The target was a DUF402 domain-containing protein from Clostridia, possibly a single domain of it.

Target sequence: MRKKYTDETYLRGVSKYDVTTKKLKGQDTYIVIKKIQEIDEPFIRNVTLIDNGYYIVEYTPLDRLYNARAFIDNELKTISYYFDISLGNGLENGRPYYDDLFLDIVYGADTNNNIKVLDEDELLDALEKGIITKKEFELAHSVCAELAKEIMENRNAFVNMNKKEIISHI

Starting nanobody binder, numbered sequentially along the chain: QVQLVETGGGLVQAGGSLRLSCATSGFIFGHIIRGWYRQAPGKERELVASIRSSGRAFYADSVKGRFTISRDNAKNTISLEMNSLKPDDTAVYYCNIGESSKFYGINWGQGTQVTVSS

Co-folded model of the target and the binder:
Amino acid sequence: MRKKYTDETYLRGVSKYDVTTKKLKGQDTYIVIKKIQEIDEPFIRNVTLIDNGYYIVEYTPLDRLYNARAFIDNELKTISYYFDISLGNGLENGRPYYDDLFLDIVYGADTNNNIKVLDEDELLDALEKGIITKKEFELAHSVCAELAKEIMENRNAFVNMNKKEIISHI
Amino acid sequence: QVQLVETGGGLVQAGGSLRLSCATSGFIFGHIIRGWYRQAPGKERELVASIRSSGRAFYADSVKGRFTISRDNAKNTISLEMNSLKPDDTAVYYCNIGESSKFYGINWGQGTQVTVSS
Repeated sequence: MRKKYTDETYLRGVSKYDVTTKKLKGQDTYIVIKKIQEIDEPFIRNVTLIDNGYYIVEYTPLDRLYNARAFIDNELKTISYYFDISLGNGLENGRPYYDDLFLDIVYGADTNNNIKVLDEDELLDALEKGIITKKEFELAHSVCAELAKEIMENRNAFVNMNKKEIISHI
Repeated sequence: QVQLVETGGGLVQAGGSLRLSCATSGFIFGHIIRGWYRQAPGKERELVASIRSSGRAFYADSVKGRFTISRDNAKNTISLEMNSLKPDDTAVYYCNIGESSKFYGINWGQGTQVTVSS
């Protein structure tokens, strides 16, 4: 398992960014807003996902088994969503984190608005090497399948959230 | 609402060749591992070949050297090239994403019949 802190970018070439961490009112969900001030070159996956003045918004519900990320342009329009399937989410010294379980969903402009599941090879390799159990492997697929269904049925809370409003109040 | 559609089966003489194709419709699974299975009358369904998104393939011992699995990630299709066919290869052939299909609600398709005459 790899713990990922949502207040970090993990992107090569980002030399300057601002971070704001918020807890959503009435729920155990954390939002981290990262404004990219300077990046050496645009980050491109079929479309530009990150450039100067772009945002990354992390959504970390402590009671769910995923972390969600939105790439947002300088006009505050959402470009794409990346969902990380997790074994669990937490908070450590005010810093939200998720325990990455390898399997990811991508949904947005870079997938022509198709839901795409990534990194199943990494999940299977982890199972074969004994890094994860068969129960954890099955859990990753179960969570991924339900999350994909939420997205298809327009029921995912983060996809439906008004991210412009959240960013505007930082 | 994912559908798996198998094509390319038929009747061939022993020693002949066939190419099976599998297409998916609905949402795109991206890099999910896919396989070919077969079921002869009165027998259990068995894995014939599978392929990872990397192109790494696995083959059952009974088909090694005769069958080749390939994938086209852009078209979201997988294919099975079957050479040097034997009567024992007679079966209905199915594509599926393997044991993970139960989590996504993916049912087995109708399959495609392969019949190899002696």

Every structure and outcome described here came from computational prediction, and none was measured in a laboratory.

In the first step, when the edit of binder isoleucine 106 to glycine was modeled, the complex was strongly destabilized. Ile106, in CDR3, had made no steady contact with the target, yet the variant could not be docked with confidence. Contacts did not explain this, although the side chain may have supported the loop's shape. The starting design remained the incumbent, the best design so far.

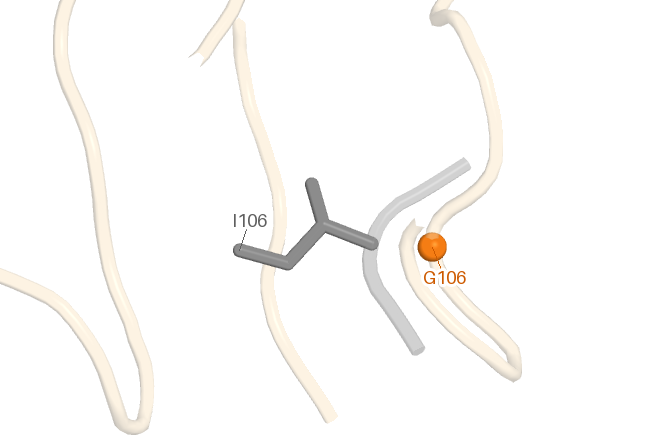
Isoleucine 106 to glycine, overlaid on the earlier pose, with the old side chain gray and the new residue orange; target residues, blue in the close-ups, were too distant to be drawn. These views use one predicted model apiece and draw its polar contacts as dashes; some don't hold up in repeat predictions, and the text doesn't count them.

Predicted binding fell relative to the incumbent after binder phenylalanine 27 was changed to isoleucine. In CDR1, Phe27 had rested against target Met152, whereas the variant had no reliable placement. A shorter, branched side chain probably could not replace the broad aromatic face beside the methionine. The edit was dropped.

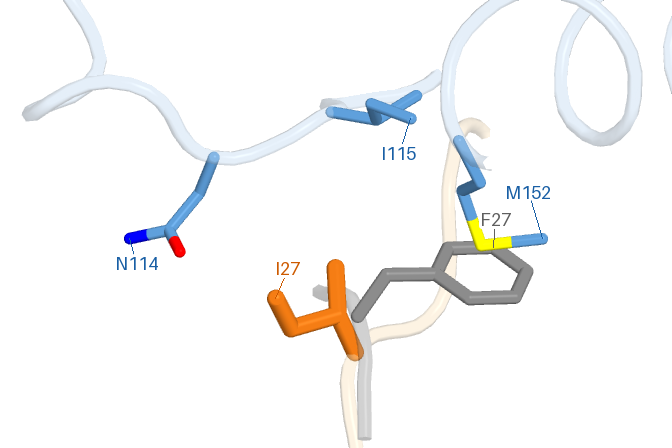
Phenylalanine 27 to isoleucine, overlaid on the earlier pose, with target Asn114, Ile115 and Met152.

With binder arginine 52 changed to histidine, modeled engagement of the target waned sharply. Arg52, in CDR2, had lain against target Asp121 and Leu124 and formed salt bridges with Asp125 and Glu128. The variant's pose was uncertain. Histidine, shorter and mostly uncharged, was presumably a poor partner for this acidic helix, and arginine was retained.

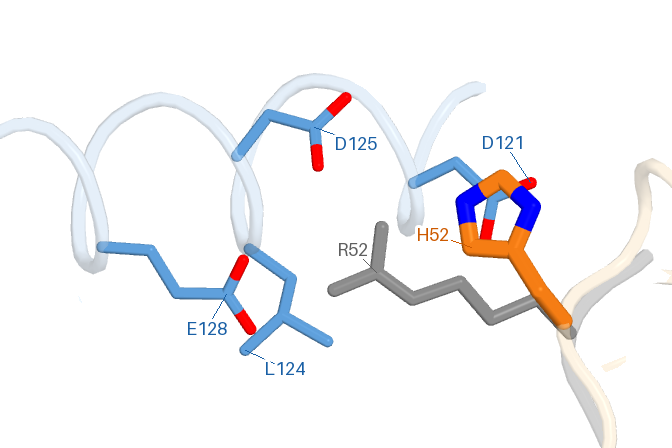
Arginine 52 to histidine, overlaid on the earlier pose, with target Asp121, Leu124, Asp125 and Glu128.

When binder phenylalanine 27 to leucine, serine 100 to glycine and tyrosine 104 to glycine were modeled together, the complex was greatly destabilized. Phe27 had touched target Met152, while Ser100 and Tyr104 in CDR3 had hydrogen-bonded to target His141, with Tyr104 also covering Ala145. No dependable pose emerged. Losing two aromatic rings was a plausible cause, but the edits could not be judged separately, and all were discarded.

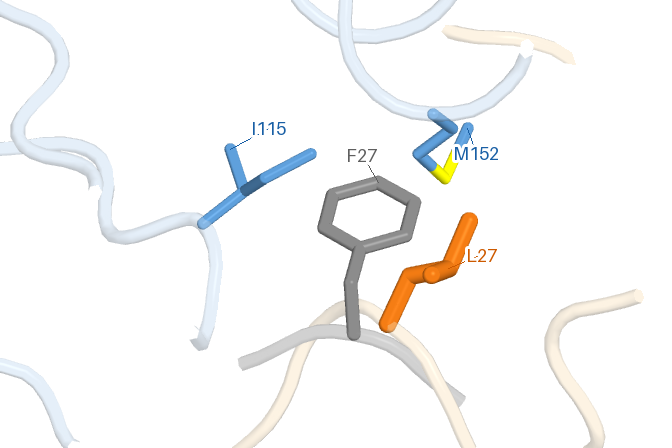
Phenylalanine 27 to leucine, overlaid on the earlier pose, with target Ile115 and Met152.

After binder isoleucine 33 was changed to threonine, predicted binding rose. This CDR1 residue kept its backbone hydrogen bond to target Glu120 and exchanged a contact with Leu124 for a side-chain hydrogen bond to that same glutamate. A hydroxyl probably suited the neighboring carboxylate better than hydrocarbon had. Elsewhere, binder Arg56 gained a salt bridge with target Glu128, and binder Glu99 came near the like-charged target Glu138. The variant became the incumbent.

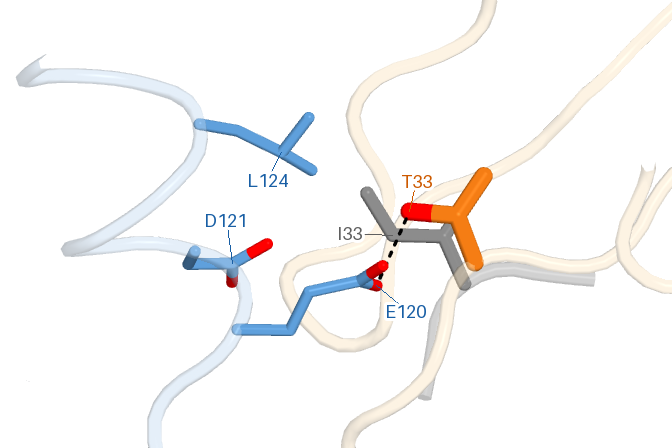
Isoleucine 33 to threonine, with target Glu120, Asp121 and Leu124.

Modeled engagement intensified when binder histidine 31 was changed to glycine. In the incumbent, His31 had leaned on target Leu118, whereas Gly31 made backbone-to-backbone hydrogen bonds with Val117 and Glu120. Binder Ile28 also gained a backbone bond to target Val117 and a contact with Lys116, and the approach of binder Glu99 to target Glu138 disappeared. Removing the side chain apparently let CDR1 settle along the target's strand. Gly31 was carried forward with Thr33.

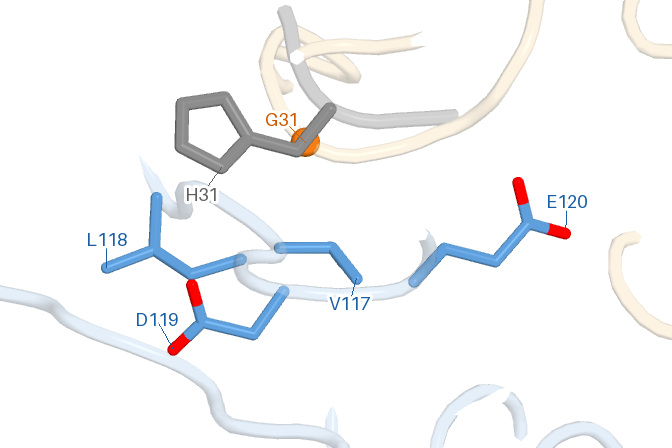
Histidine 31 to glycine, with target Val117, Leu118, Asp119 and Glu120.

When binder glutamate 99 to phenylalanine was modeled, the complex was destabilized. Glu99, in CDR3, had only grazed target Lys134, and the new ring lay against target Phe137. Such aromatic pairing is ordinarily favorable, so the contacts did not account for the decline. The incumbent was unchanged.

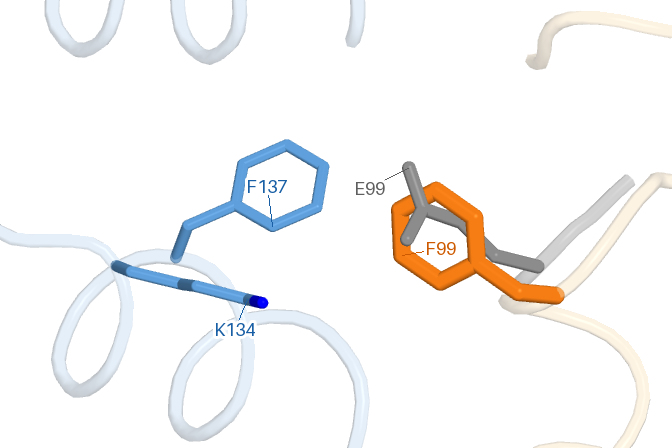
Glutamate 99 to phenylalanine, with target Lys134 and Phe137.

Predicted binding moved neither appreciably up nor down after binder glycine 30 was changed to glutamate. Gly30 had scarcely reached target Val117, while Glu30 formed a salt bridge with Lys116 and touched Leu118. Binder Ser53 and Ser54 also gained hydrogen bonds to target Asp121. The cost of desolvating the charges and ordering a flexible side chain may have offset these additions. The edit was not adopted at this step.

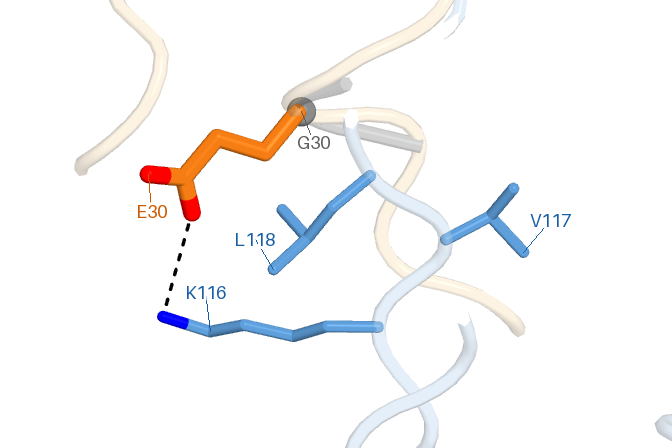
Glycine 30 to glutamate, with target Lys116, Val117 and Leu118.

With binder phenylalanine 27 changed to aspartate, modeled engagement waned steeply. The incumbent's ring had nestled among target Ile115, Ala148 and Met152, and the variant found no convincing pose. This nonpolar patch offered little to a small charged group. Together with the isoleucine result, that suggested a preference for a large hydrophobic ring, and Phe27 stayed.

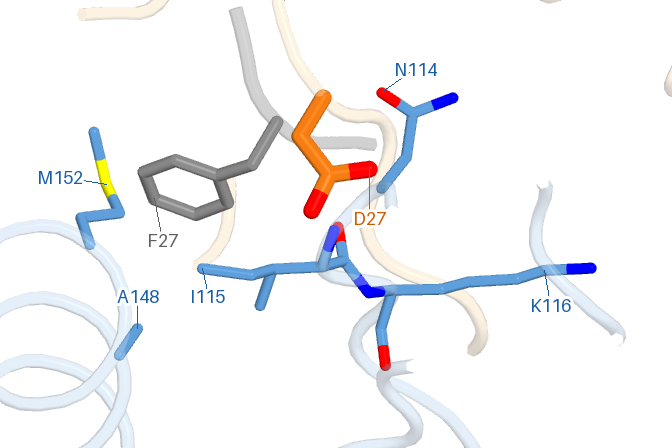
Phenylalanine 27 to aspartate, overlaid on the earlier pose, with target residues including Ile115, Ala148 and Met152.

When binder serine 100 to aspartate was modeled, the complex was severely destabilized. Ser100 had hydrogen-bonded to target Glu120 and His141. Asp100 still touched His141, but lost those bonds and placed a negative charge beside Glu120. The pose shifted, breaking the backbone bonds from binder Ile28 to target Ile115 and Val117 and from binder Gly31 to target Glu120. Charge repulsion had probably displaced the binder, and the edit was rejected.

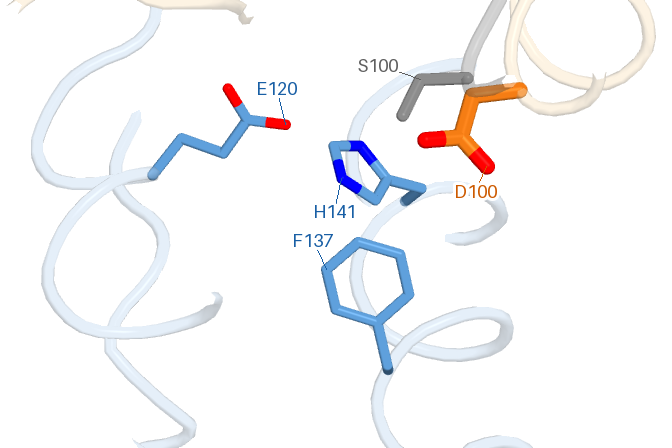
Serine 100 to aspartate, with target Glu120, Phe137 and His141.

After the combined binder edits isoleucine 28 to arginine, isoleucine 32 to valine and arginine 52 to lysine, predicted binding dropped far below the incumbent's. Ile28 had run along target residues Asn114 to Val117, Ile32 had contacted target Val117, Glu120 and His141, and Arg52 had formed salt bridges with target Asp121, Asp125 and Glu128. The variant could not be placed reliably. Repulsion between binder Arg28 and target Lys116, reduced packing by valine, or lysine's narrower hydrogen-bonding capacity could each have contributed. None of the edits was kept.

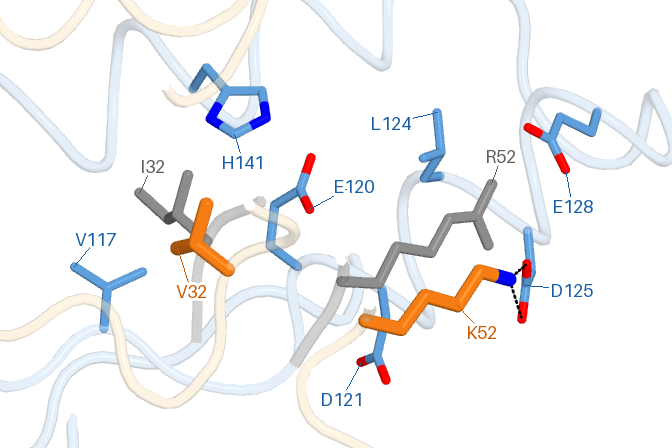
Arginine 52 to lysine and isoleucine 32 to valine, with target residues including Val117, Glu120, Asp121, Asp125 and Glu128.

Modeled engagement weakened greatly when binder tyrosine 104 was changed to methionine. Tyr104 had hydrogen-bonded to target His141 and covered that residue, Cys144 and Ala145. The variant's position on the target was unresolved. Methionine was hydrophobic but lacked both a rigid ring and a hydrogen-bond donor, either of which may have mattered against this helix. The incumbent stood.

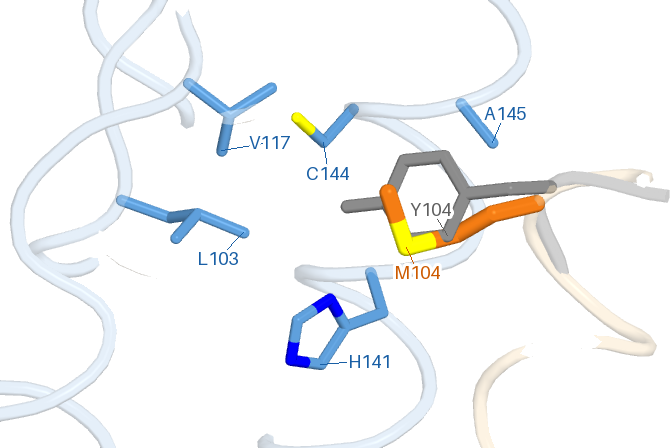
Tyrosine 104 to methionine, overlaid on the earlier pose, with target residues including His141, Cys144 and Ala145.

When binder glycine 30 to glutamate, glutamate 99 to phenylalanine and serine 100 to glycine were modeled together, the complex was stabilized. Glu30 again paired with target Lys116 and touched Leu118. Phe99 now spread over target Phe137, Glu138 and His141, while Gly100 gave up serine's bonds to Glu120 and His141 and made no lasting contact. Binder Arg52 gained a bond to the backbone of target Asp121, and binder Phe103 lost contact with target Glu138.

On this same incumbent, Glu30 alone had been neutral and Phe99 alone unfavorable. Glycine may have given the adjacent ring room to settle, but it was never tried alone, so the gain could be assigned only to the combination. All three edits were carried forward.

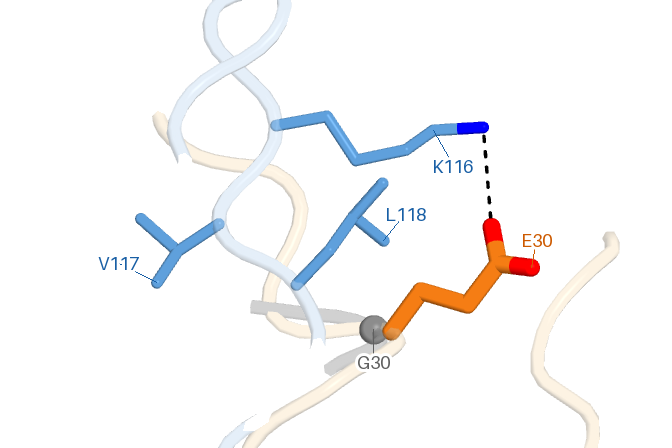
Glycine 30 to glutamate, with target Lys116, Val117 and Leu118.

Predicted binding fell sharply after binder arginine 52 was changed to glutamate. Contact with target Leu124 survived, but the salt bridges with Asp121, Asp125 and Glu128 vanished, and the new carboxylate lay near Glu128. Binder Ser54 also lost its hydrogen bond to target Asp121. As with histidine, the loss of a long, positively charged side chain was the likely cause, here compounded by repulsion. Arg52 was retained.

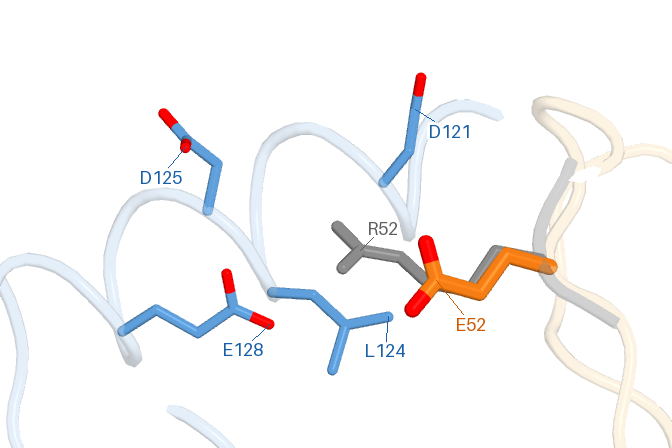
Arginine 52 to glutamate, with target Asp121, Leu124, Asp125 and Glu128.

With binder isoleucine 28 changed to glutamine, isoleucine 32 to phenylalanine and serine 54 to asparagine, modeled engagement waned drastically. Ile28 had paired with the backbone of target Ile115 and Val117, Ile32 had fitted against target Val117 and Glu120, and Ser54 had hydrogen-bonded to target Asp121. No trustworthy pose was obtained. A ring at binder position 32 may have crowded the strand pairing, although no edit was isolated. All were set aside.

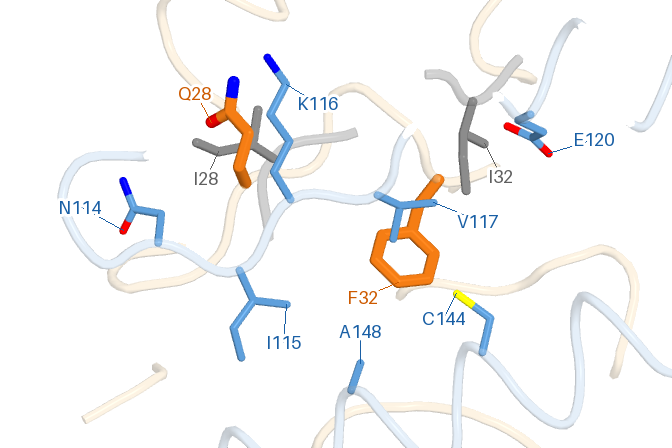
Isoleucine 28 to glutamine and isoleucine 32 to phenylalanine, with target residues including Ile115, Lys116, Val117 and Glu120.

When binder phenylalanine 29 to isoleucine was modeled, the complex was destabilized. Phe29 had only brushed target Val117, and Ile29 made similarly faint contacts with Ile115, Val117 and Ala148. Binder Glu30 gained hydrogen bonds to target Asn114 and the Ile115 backbone, but binder Phe27 lost target Ala148, and binder Ile28 lost target Asn114 and Lys116. The ring had perhaps held CDR1 in a shape that positioned its neighbors, and it was kept.

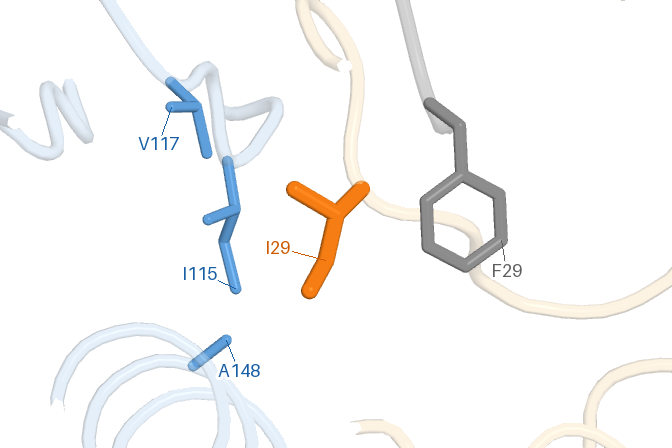
Phenylalanine 29 to isoleucine, with the earlier binder overlaid on the new pose beside target Ile115, Val117 and Ala148.

After binder tyrosine 104 was changed to tryptophan, predicted binding increased. Trp104 preserved the hydrogen bond to target His141 and the contacts with Cys144 and Ala145, and extended to Val117 and Ala148. Binder Glu30 gained a backbone bond to target Val117, binder Phe103 regained target Glu138, and binder Phe99 traded target Glu138 and His141 for Leu124. The indole probably filled more of the space between strand and helix while retaining the ring and donor that methionine had lacked. The edit was accepted.

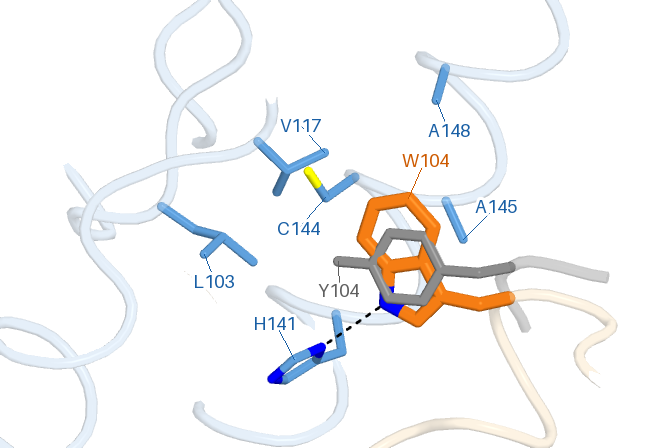
Tyrosine 104 to tryptophan, with target residues including Val117, His141, Cys144, Ala145 and Ala148.

This variant, carrying Glu30, Gly31, Thr33, Phe99, Gly100 and Trp104, was the best design overall. Its interface was modeled with confidence, and its predicted binding far exceeded that of the starting design.

Final binder sequence: QVQLVETGGGLVQAGGSLRLSCATSGFIFEGITRGWYRQAPGKERELVASIRSSGRAFYADSVKGRFTISRDNAKNTISLEMNSLKPDDTAVYYCNIGFGSKFWGINWGQGTQVTVSS

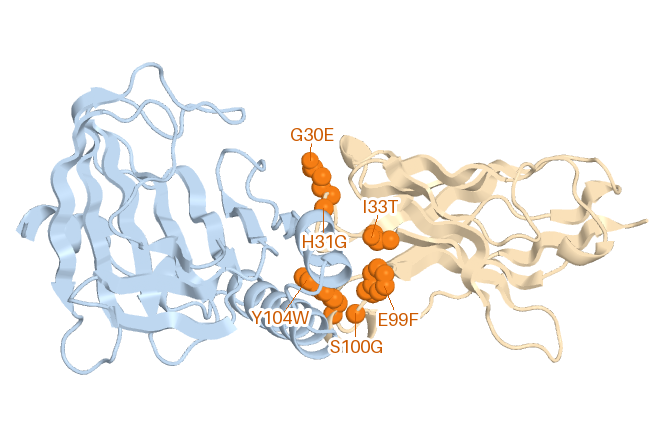
The whole final complex, with the target pale blue, the binder pale orange and the side chains that differed from the start shown as orange spheres.

The predictions favored a binder whose CDR1 paired backbone to backbone with the target around Ile115 to Glu120, with glycine at binder position 31 and a threonine hydroxyl at 33 for target Glu120. They favored aromatic rings at binder position 27, against target Ile115, Ala148 and Met152, and at 29, probably for loop shape. Tryptophan was preferred at 104, where it covered nonpolar surface and hydrogen-bonded to target His141. The target's acidic Asp121, Asp125 and Glu128 were best met by arginine at binder position 52, with Ser53 and Ser54 bonding to Asp121. Binder Glu30 and Phe99 were favored only when introduced together with Gly100.

The predictions disfavored negative charge at binder positions 52 and 100, beside target carboxylates, and at 27, on the nonpolar patch. They also disfavored replacing the rings at 27, 29 or 104 with the nonaromatic residues tried, and removing the side chain of binder Ile106 despite its lack of steady target contact. Binder Ile28 and Ile32 appeared safest left alone, although they were changed only in combinations.